# Mutations in an antibody Fv modelled against a BetI-type repressor domain

The target is a BetI-type transcriptional repressor C-terminal domain-containing protein from Actinomycetes.

Target sequence: MRGLTGRRAVDALQSLLEELLPIDEERRVETIVLLEFIVAARTKPVFRPVTEQMAGDMRQVVTDALRGLAVLEPREQTALLTAIIEGLSLDAVTPNGSLGVERLRRTLRAHIRSLLV

Starting Fv, with heavy (HC) and light (LC) chains each numbered sequentially: VH: DVQLQESGPSLVKPSQTLSLTCSVTGDSKGSSYLSWIRKFPGNRLEYMGFVRILGSKYYNPSLKSRISITRDTSKNQYYLDLNSVTTEDTATYYCANKNFDYWGQGTLVTVSA VL: DIVLTQSPATLSVTPGNSVSLSCRASQSVFIFLHWYQQKSHESPRLLIKYASIPVSGIPSRFSGSGSGTDFTLSINSVETEDFGMYFCQQVLGRSRTFGGGTKLEIK

Predicted complex (target, then binder):
């Protein structure tokens, strides 16, 4: 059941994860560059260390936060949450995407609420 | 294991730019950014900011007009530039990884005429 | 801006006794708070992450608790090697603010 503690947890996790989302111009540019590196890493090994560092840091932050929140199955939930963050980021920075910053935040929050219920 | 080490001048004159380097060695695969932190006389810690490895940055608002944090990925080095220093910028400067579980040894910078 | 207030500023303790160090945030940081130890002439050492998760290799006598605005670092049966400065840090947002520290010293 969601309560004041549950809303604080949702707000806190949202704030933490927004560091990883393209919610301002600088983070938008970073997201675009990261996507280019991910594509390049498929054929050019020199780009793999950077993409692996960023993915590893994301997983560690998410896993630690979920464990601190006593979320069940934190490994599986980390994989889902990081996939959602990556998908939201891709949609937000592509020309045919539908997510502005406000909608991006709202969509992430909806998932976080479902995770912490 | 990751090892971080700060280097740069130990004495800077007022109004000059303080420039420091953080060299990162070892396995850094788990870090996507590098932070700068300073400790003033009297044991107060101040978070100065970070740069992510693909270029996005955060600067403490109290320093925003004076601070620049940059990186050279080919050398695995990170840089702190603090412009227009005063004696109030005398501190021990540290670099740290994203998770704050690895810190450099720190370098004392004294700002004095 | 999130301000962290640590108390007491200095805590004198006889080795073998237990202590609690307080950190209070000016607004809720939920569980996003880290604890550090810093001994003379050393770099800060991360002890506890996210209020309650001990870092690998940290002695079991260290524990963290709290959420929201009130946080506690507990040290059961203080040892002589534990004397030094202790800092809290909020990691909720990018500002990453530190508390003013508590000096733990021998009584």
């Amino acid at each position: 059941m969601r309560g004041l503690t549950g809303r604080r947890a949702v707000d806190a996790l949202q704030s933490l994860l927004e560091e990883l989302l393209p919610i301002d111009e600088e983070r938008r540019v970073e997201t675009i560059v990261l996507l280019e590196f991910i594509v390049a890493a498929r054929t050019k090994p020199v780009f793999r260390p950077v993409t692996e560092q960023m993915a590893g840091d994301m997983r560690q932050v998410v896993t630690d936060a979920l464990r601190g929140l006593a979320v069940l199955e934190p490994r599986e939930q980390t994989a889902l949450l990081t996939a959602i963050i990556e998908g939201l980021s891709l949609d937000a920075v592509t020309p045919n995407g539908s997510l502005g910053v406000e909608r991006l935040r709202r969509t992430l929050r909806a998932h976080i609420r479902s995770l912490l219920v | 294991d990751v090892q971080l080490q700060e280097s740069g001048p130990s004495l800077v004159k007022p109004s000059q730019t303080l420039s420091l380097t953080c060299s990162v060695t070892g396995d850094s695969k788990g870090s996507s950014y590098l932070s700068w932190i300073r400790k003033f006389p009297g044991n107060r810690l101040e978070y100065m900011g970070f740069v992510r490895i693909l270029g996005s940055k955060y600067y403490n608002p109290s320093l925003k007009s004076r601070i620049s944090i940059t990186r050279d990925t080919s050398k695995n080095q990170y840089y702190l530039d603090l412009n227009s220093v005063t004696t109030e910028d005398t501190a021990t400067y540290y670099c740290a990884n994203k998770n704050f579980d690895y810190w450099g040894q720190g370098t004392l910078v004294t700002v004095s005429a | 801006d999130i301000v962290l207030t640590q108390s007491p500023a200095t805590l004198s303790v006889t080795p073998g006794n237990s202590v609690s160090l307080s950190c209070r945030a000016s607004q809720s940081v939920f569980i996003f708070l880290h604890w550090y130890q810093q001994k003379s002439h050393e770099s800060p050492r991360l002890l506890i992450k996210y209020a309650s998760i001990p870092v690998s290799g940290i002695p079991s006598r260290f524990s963290g608790s709290g959420s929201g605005t009130d946080f506690t670092l507990s040290i059961n049966s203080v040892e002589t090697e534990d004397f030094g400065m202790y800092f809290c840090q909020q990691v909720l947002g990018r500002s990453r603010t530190f508390g003013g520290g508590t000096k733990l010293e021998i009584k």

All structures and binding effects described here are computed, not measured.

## 1. LC L92I/R94G

With LC L92I/R94G, predicted binding deteriorates sharply relative to the template, the best design so far. In the template's CDR-L3, LC L92 rests against target A12, and LC R94 lies along target E19, near the like-charged target R27. The variant cannot be placed reliably on the target. Removing a positive side chain beside E19 may be responsible, but the mutations are not tested separately.

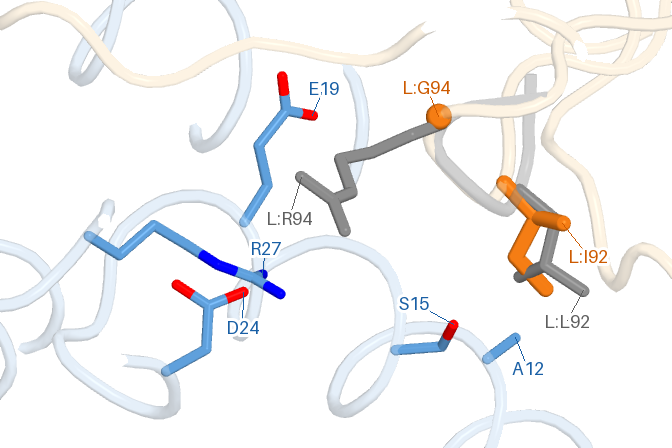
LC L92I/R94G laid onto the template's pose near target A12, S15, E19, D24 and R27, with old side chains gray, new ones orange and target residues blue. These views use one predicted model apiece and draw its polar contacts as dashes; some don't hold up in repeat predictions, and the text doesn't count them.

## 2. HC L54T/LC F30W

HC L54T/LC F30W is expected to lower affinity greatly. HC L54, in CDR-H2, sits in a mostly nonpolar patch formed by target E30, V33, L34, F37, V50 and M54, while LC F30 covers target A9, A12 and L69. No dependable complex emerges. Threonine is probably too short and polar for the first patch, and tryptophan may crowd the second.

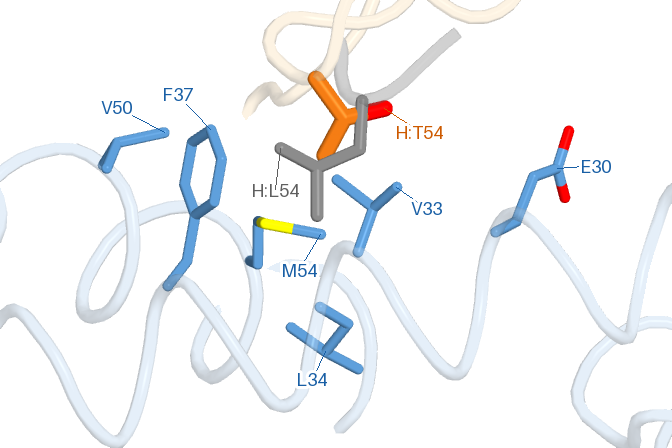
HC L54T with target E30, V33, L34, F37, V50 and M54.

## 3. HC K29S/S31R/L54P

In the presence of HC K29S/S31R/L54P, modelled binding appears greatly diminished. HC K29 and S31, in CDR-H1, only graze the target around Q53, so HC L54 has the most to lose. The variant's placement is uncertain, but proline would shorten the reach into the nonpolar patch and could distort CDR-H2.

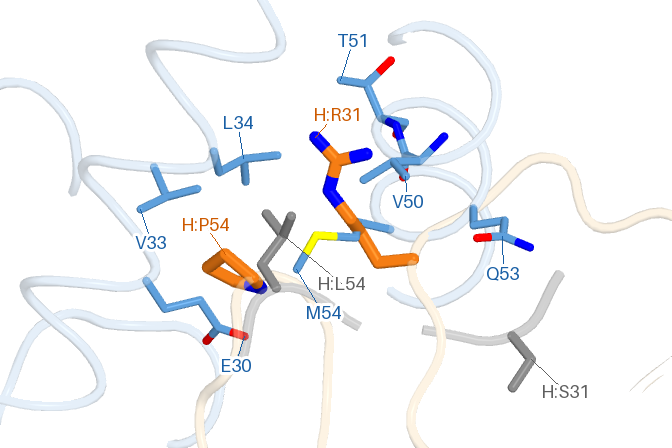
HC L54P and S31R laid onto the template's pose near target E30, V33, L34, V50, Q53 and M54.

## 4. HC K98Y/LC S52T

For HC K98Y/LC S52T, predicted binding improves. In CDR-H3, HC Y98 keeps the lysine's contact with target D57 and also reaches target V61. Hydrogen bonds appear from the HC G30 backbone to target D57 and from HC S31 to target Q53. LC position 52 makes no consistent contact with either side chain, so the aromatic ring is the likelier, though unproven, source of the gain. This variant becomes the template.

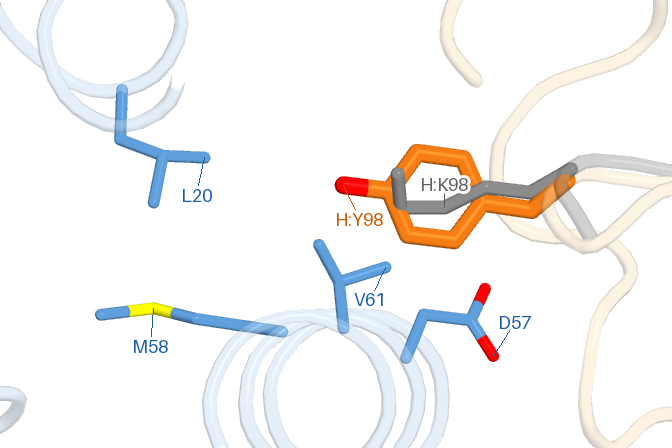
HC K98Y with target L20, D57, M58 and V61.

## 5. HC G30Y/I53V

HC G30Y/I53V is expected to leave affinity about the same. HC Y30 gives up the backbone hydrogen bond to target D57. In CDR-H2, the shorter HC V53 keeps target M54 but exchanges V50 for Q53. New hydrogen bonds from HC S32 and R52 to the target backbone may offset these losses and that of LC F32's contact with target L16. The template is retained.

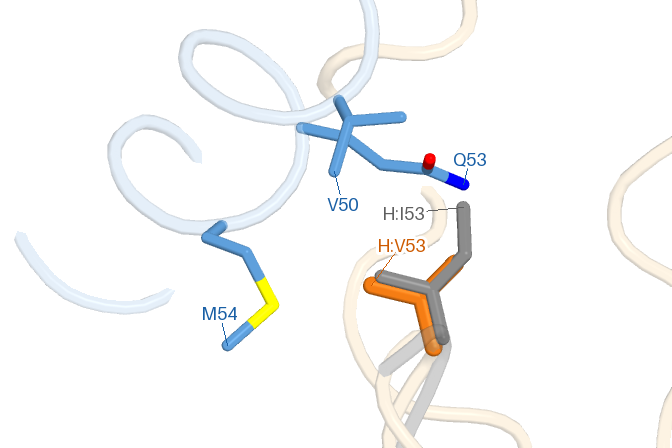
HC I53V with target V50, Q53 and M54.

## 6. HC S32D/Y98W

With HC S32D/Y98W, modelled binding appears essentially unaffected. HC D32 lacks the serine's side-chain hydrogen bond to target D57, but its backbone still bonds to D57 and now also to Q53. HC W98 contacts target M58 in place of V61, and HC Y33 gains a hydrogen bond to target E19. These rearrangements may explain why an acid is tolerated beside D57. Neither mutation is kept.

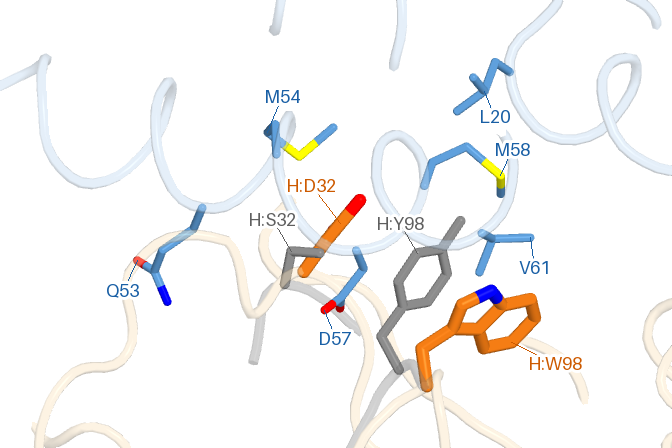
HC S32D/Y98W with target L20, Q53, M54, D57, M58 and V61.

## 7. HC G30N/LC F32V

Relative to the template, predicted binding of HC G30N/LC F32V deteriorates sharply. In CDR-L1, LC F32 spans target A12 and L16, whereas valine reaches only L16. The hydrogen bonds from HC position 30 to target D57 and from HC S31 to target Q53 also disappear. Variant 5 tolerates losing the D57 bond, which points toward reduced nonpolar coverage as a cause.

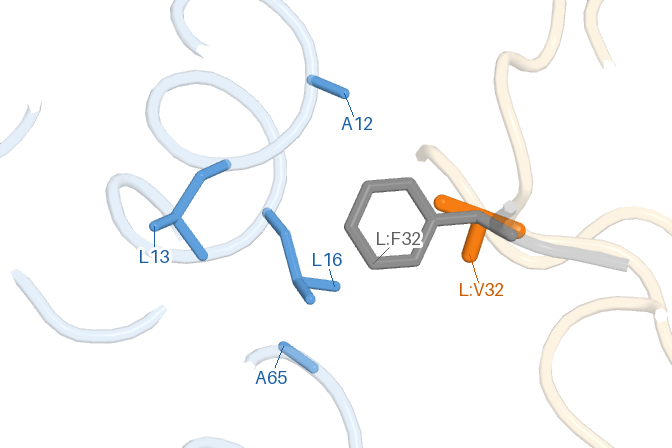
LC F32V with target A12, L13, L16 and A65.

## 8. HC S56G/N99K/LC R94F

HC S56G/N99K/LC R94F is expected to lower affinity substantially. In the template, HC S56 hydrogen-bonds to target E30, LC R94 forms a salt bridge with target E19, and HC N99 merely brushes target Q60 and V61. The variant has no trustworthy binding geometry. Glycine and phenylalanine both remove side-chain partners for target glutamates, and either loss could matter.

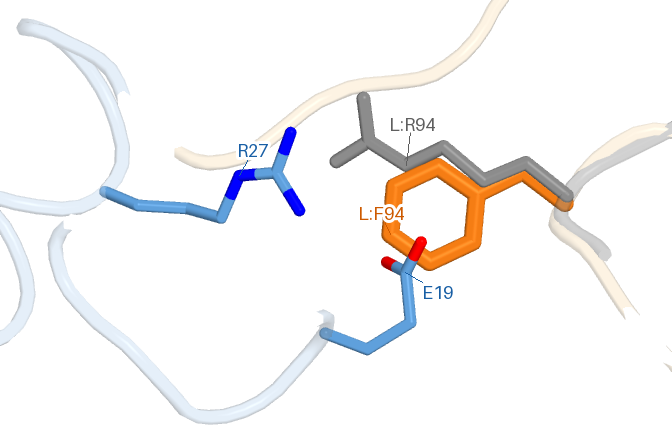
LC R94F laid onto the template's pose near target E19 and R27.

## 9. HC S28W/G55A/LC R94N

In the presence of HC S28W/G55A/LC R94N, computed binding appears much diminished, and the complex is poorly defined. Asparagine is polar but lacks the length and charge with which LC R94 pairs with target E19. Added bulk at HC S28, against target Q53, or at HC G55, near target E26 and E30, may also contribute.

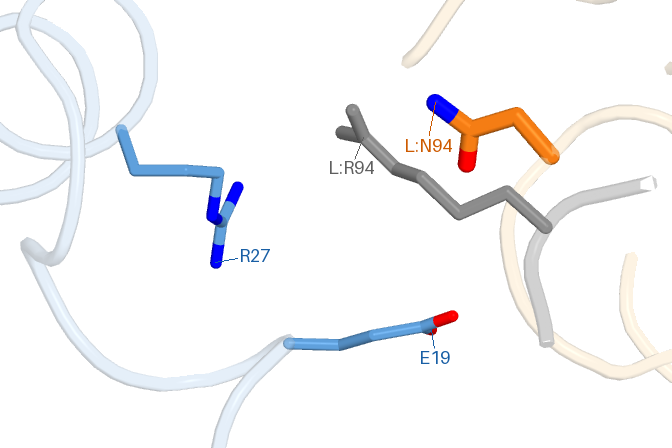
LC R94N with target E19 and R27.

## 10. HC S31P/LC F32V

For HC S31P/LC F32V, predicted binding deteriorates. HC P31 cannot keep the serine's hydrogen bond to target Q53, although the HC G30 backbone switches from target D57 to Q53. LC V32 now holds neither target A12 nor L16. Together with variant 7, this suggests that valine is too small here, though it is accompanied by another mutation both times.

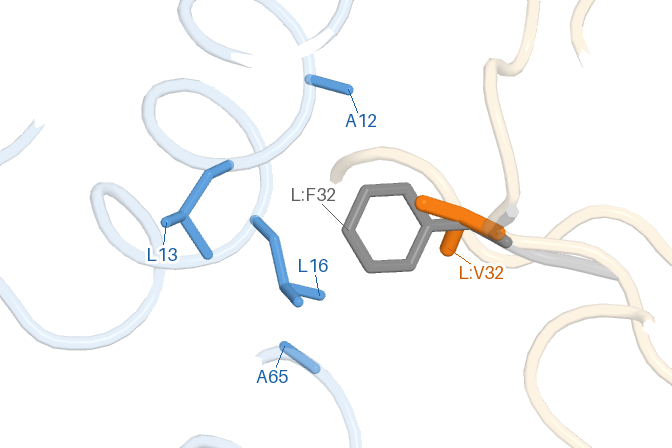
LC F32V with target A12, L13, L16 and A65.

## 11. HC S31Y/S56Q

HC S31Y/S56Q is expected to reduce affinity markedly. HC Y31 still bonds to target Q53, through its backbone. HC Q56 touches target E30 but loses the serine's hydrogen bond to it and the contact with target E26. Nearby, HC R52 no longer lies against target E30, nor HC L54 against target L34, suggesting that the longer glutamine unsettles CDR-H2.

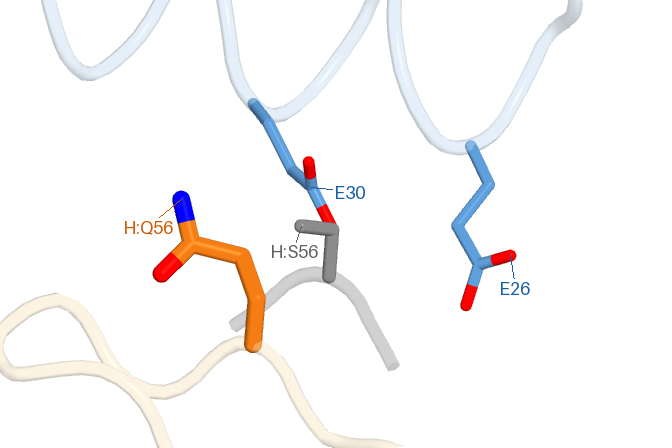
HC S56Q with target E26 and E30.

## 12. HC K57S/LC R94S

With HC K57S/LC R94S, modelled binding appears greatly diminished, and no convincing complex forms. Both mutations remove positive charge near target glutamates. HC K57 bonds to target E26 through its backbone, which serine could in principle preserve. The salt bridge from LC R94 to target E19 requires a charged side chain, making it the more obvious loss.

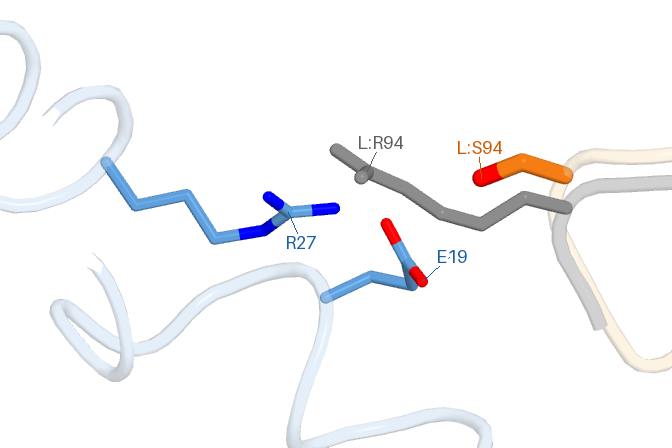
LC R94S with target E19 and R27.

## 13. HC S32N/F50I/S56Q

Predicted binding of HC S32N/F50I/S56Q deteriorates sharply against the template. HC S32 sits against target Q53 and M54 and hydrogen-bonds to D57, while HC F50 only skims target E19. The variant's position on the target is unresolved. Because the similarly sized aspartate is tolerated at HC 32 in variant 6, suspicion falls more on HC S56Q, shared with variant 11, although HC F50I could disturb the fold.

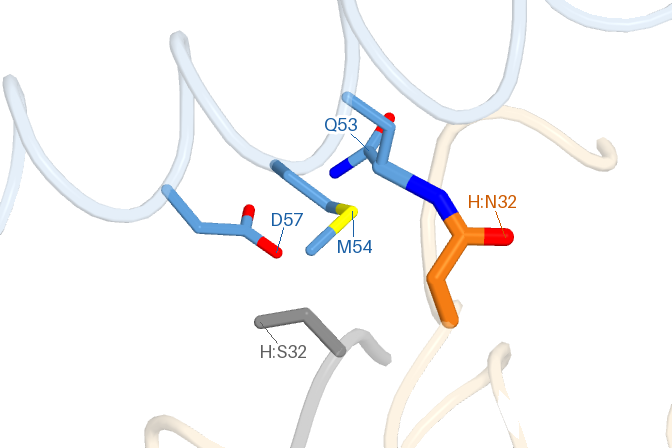
HC S32N with target Q53, M54 and D57.

## 14. HC S28K/LC L92Y

HC S28K/LC L92Y is expected to leave affinity largely intact. HC K28 makes only glancing contact with target Q53, and LC Y92 rests on target S15 instead of A12. Both positions seem able to accept a larger side chain, without evident benefit. The template is unchanged.

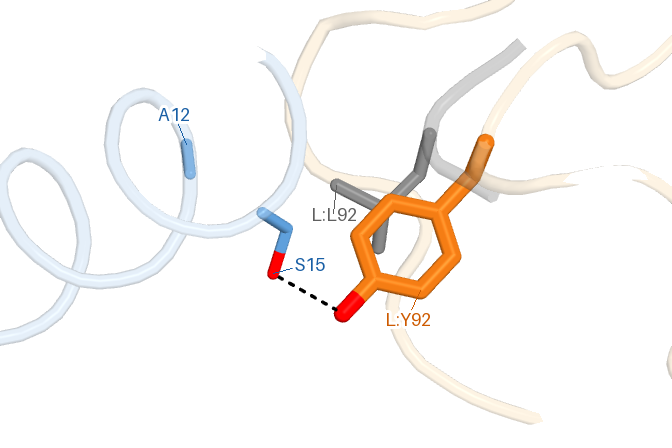
LC L92Y with target A12 and S15.

## 15. LC I31M/Y50W

In the presence of LC I31M/Y50W, computed binding appears about the same. LC M31 keeps target L69 and exchanges G68 for A12 and A65. In CDR-L2, LC W50 keeps target D64 and adds L16 and V61. The broader nonpolar coverage brings no net gain, perhaps because HC S31 loses its hydrogen bond to target Q53 as HC G30 switches there from D57. Neither mutation is carried forward.

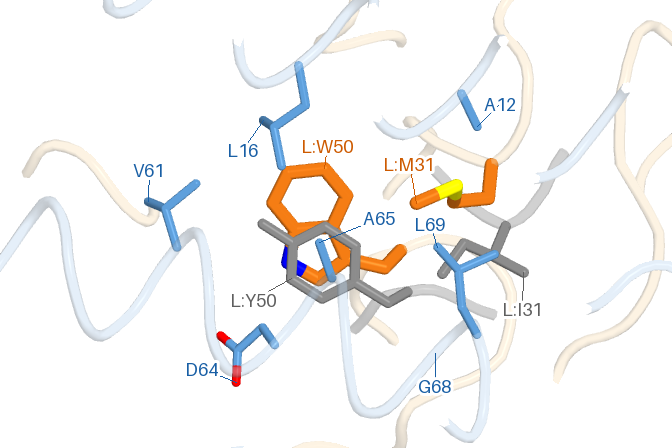
LC I31M/Y50W with target A12, L16, V61, D64, A65, G68 and L69.

## 16. HC G30K/LC R94Y

For HC G30K/LC R94Y, predicted binding deteriorates severely, with no reliable docking. HC position 30, whose backbone bonds to target D57, accepts a large residue in variant 5. The likelier cause is therefore at LC 94, where tyrosine can donate a hydrogen bond but cannot replace the salt bridge to target E19.

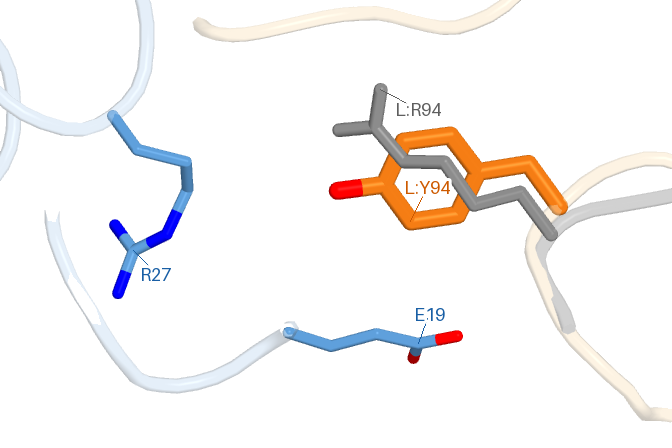
LC R94Y with target E19 and R27.

## 17. HC S32G/LC T52V

HC S32G/LC T52V is expected to lower affinity greatly, and the resulting complex is uncertain. LC T52 has no lasting target contact, whereas HC S32 engages target Q53, M54 and D57. Since variant 6 manages without the serine hydroxyl, the problem may be the complete loss of side-chain packing, or a more flexible CDR-H1.

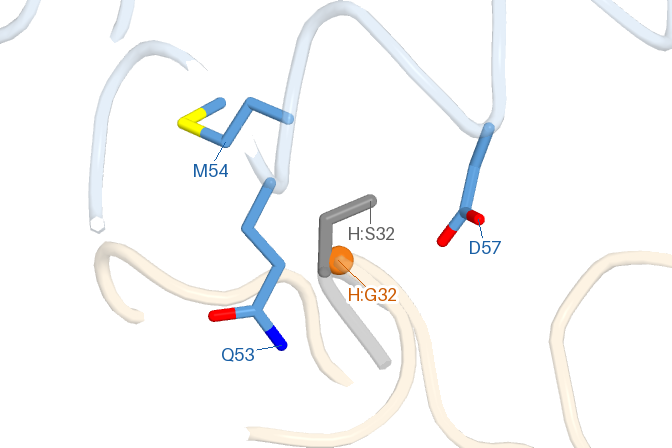
HC S32G with target Q53, M54 and D57.

## 18. HC S28T/I53L/LC I53L

With HC S28T/I53L/LC I53L, modelled binding appears greatly enhanced. HC L53 keeps target V50 and M54 and adds Q53. HC T28 loosens its contact with target Q53, and LC L53 keeps target D64 but releases R67. Elsewhere, HC Y33 settles against target E19 and D57, and HC R52 against target M54, while HC G30 and Y98 lose their interactions with D57. A better fit of leucine at HC 53 may reseat the heavy-chain loops, but no variant isolates it. All three mutations are kept.

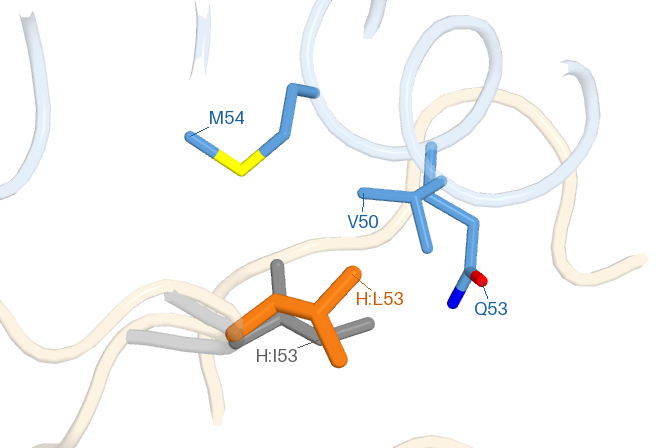
HC I53L with target V50, Q53 and M54.

## Best design and target preferences

Variant 18 is the best design overall, carrying HC S28T/I53L/K98Y and LC S52T/I53L. Its predicted binding is far better than that of the starting Fv, and its modelled interface is moderately confident.

Final sequence: VH: DVQLQESGPSLVKPSQTLSLTCSVTGDTKGSSYLSWIRKFPGNRLEYMGFVRLLGSKYYNPSLKSRISITRDTSKNQYYLDLNSVTTEDTATYYCANYNFDYWGQGTLVTVSA VL: DIVLTQSPATLSVTPGNSVSLSCRASQSVFIFLHWYQQKSHESPRLLIKYATLPVSGIPSRFSGSGSGTDFTLSINSVETEDFGMYFCQQVLGRSRTFGGGTKLEIK

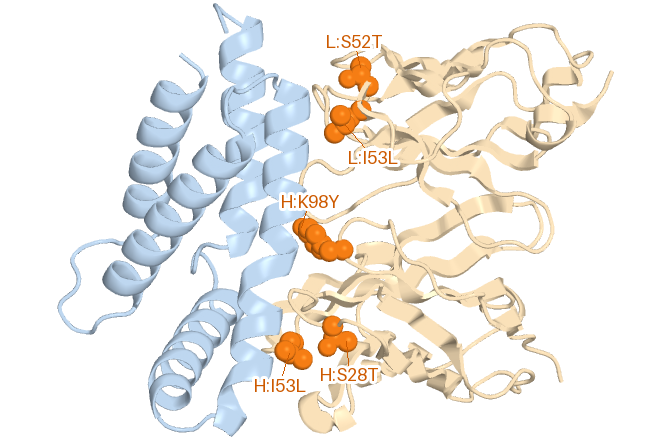
The final complex, with the target pale blue, the binder pale orange and side chains that differ from the start as orange spheres.

The predictions favor nonpolar coverage of the target's helices. Leucines at HC 53 and 54 cover the patch around target V33, L34, V50 and M54, and an aromatic residue at HC 98 reaches M58 and V61. Phenylalanines at LC 30 and 32, with LC I31, cover target A9, A12, L16 and L69.

They also favor positive partners for the target's acids: LC R94 for E19, despite the nearby target R27, HC R52 for E30 and D57, HC K57 for E26, and LC K49 for D64. Serines at HC 32 and 56 suit the close approaches to target D57 and E30, and HC Y33 hydrogen-bonds to target E19 and D57.

The predictions disfavor uncharged residues at LC 94, threonine or proline at HC 54, valine at LC 32, glycine or glutamine at HC 56, and glycine at HC 32. Extra bulk at LC 50 or 92 shows no modelled benefit. Every variant combines mutations, so these preferences are inferences, strongest where the same outcome recurs with different accompanying changes, as at LC 94.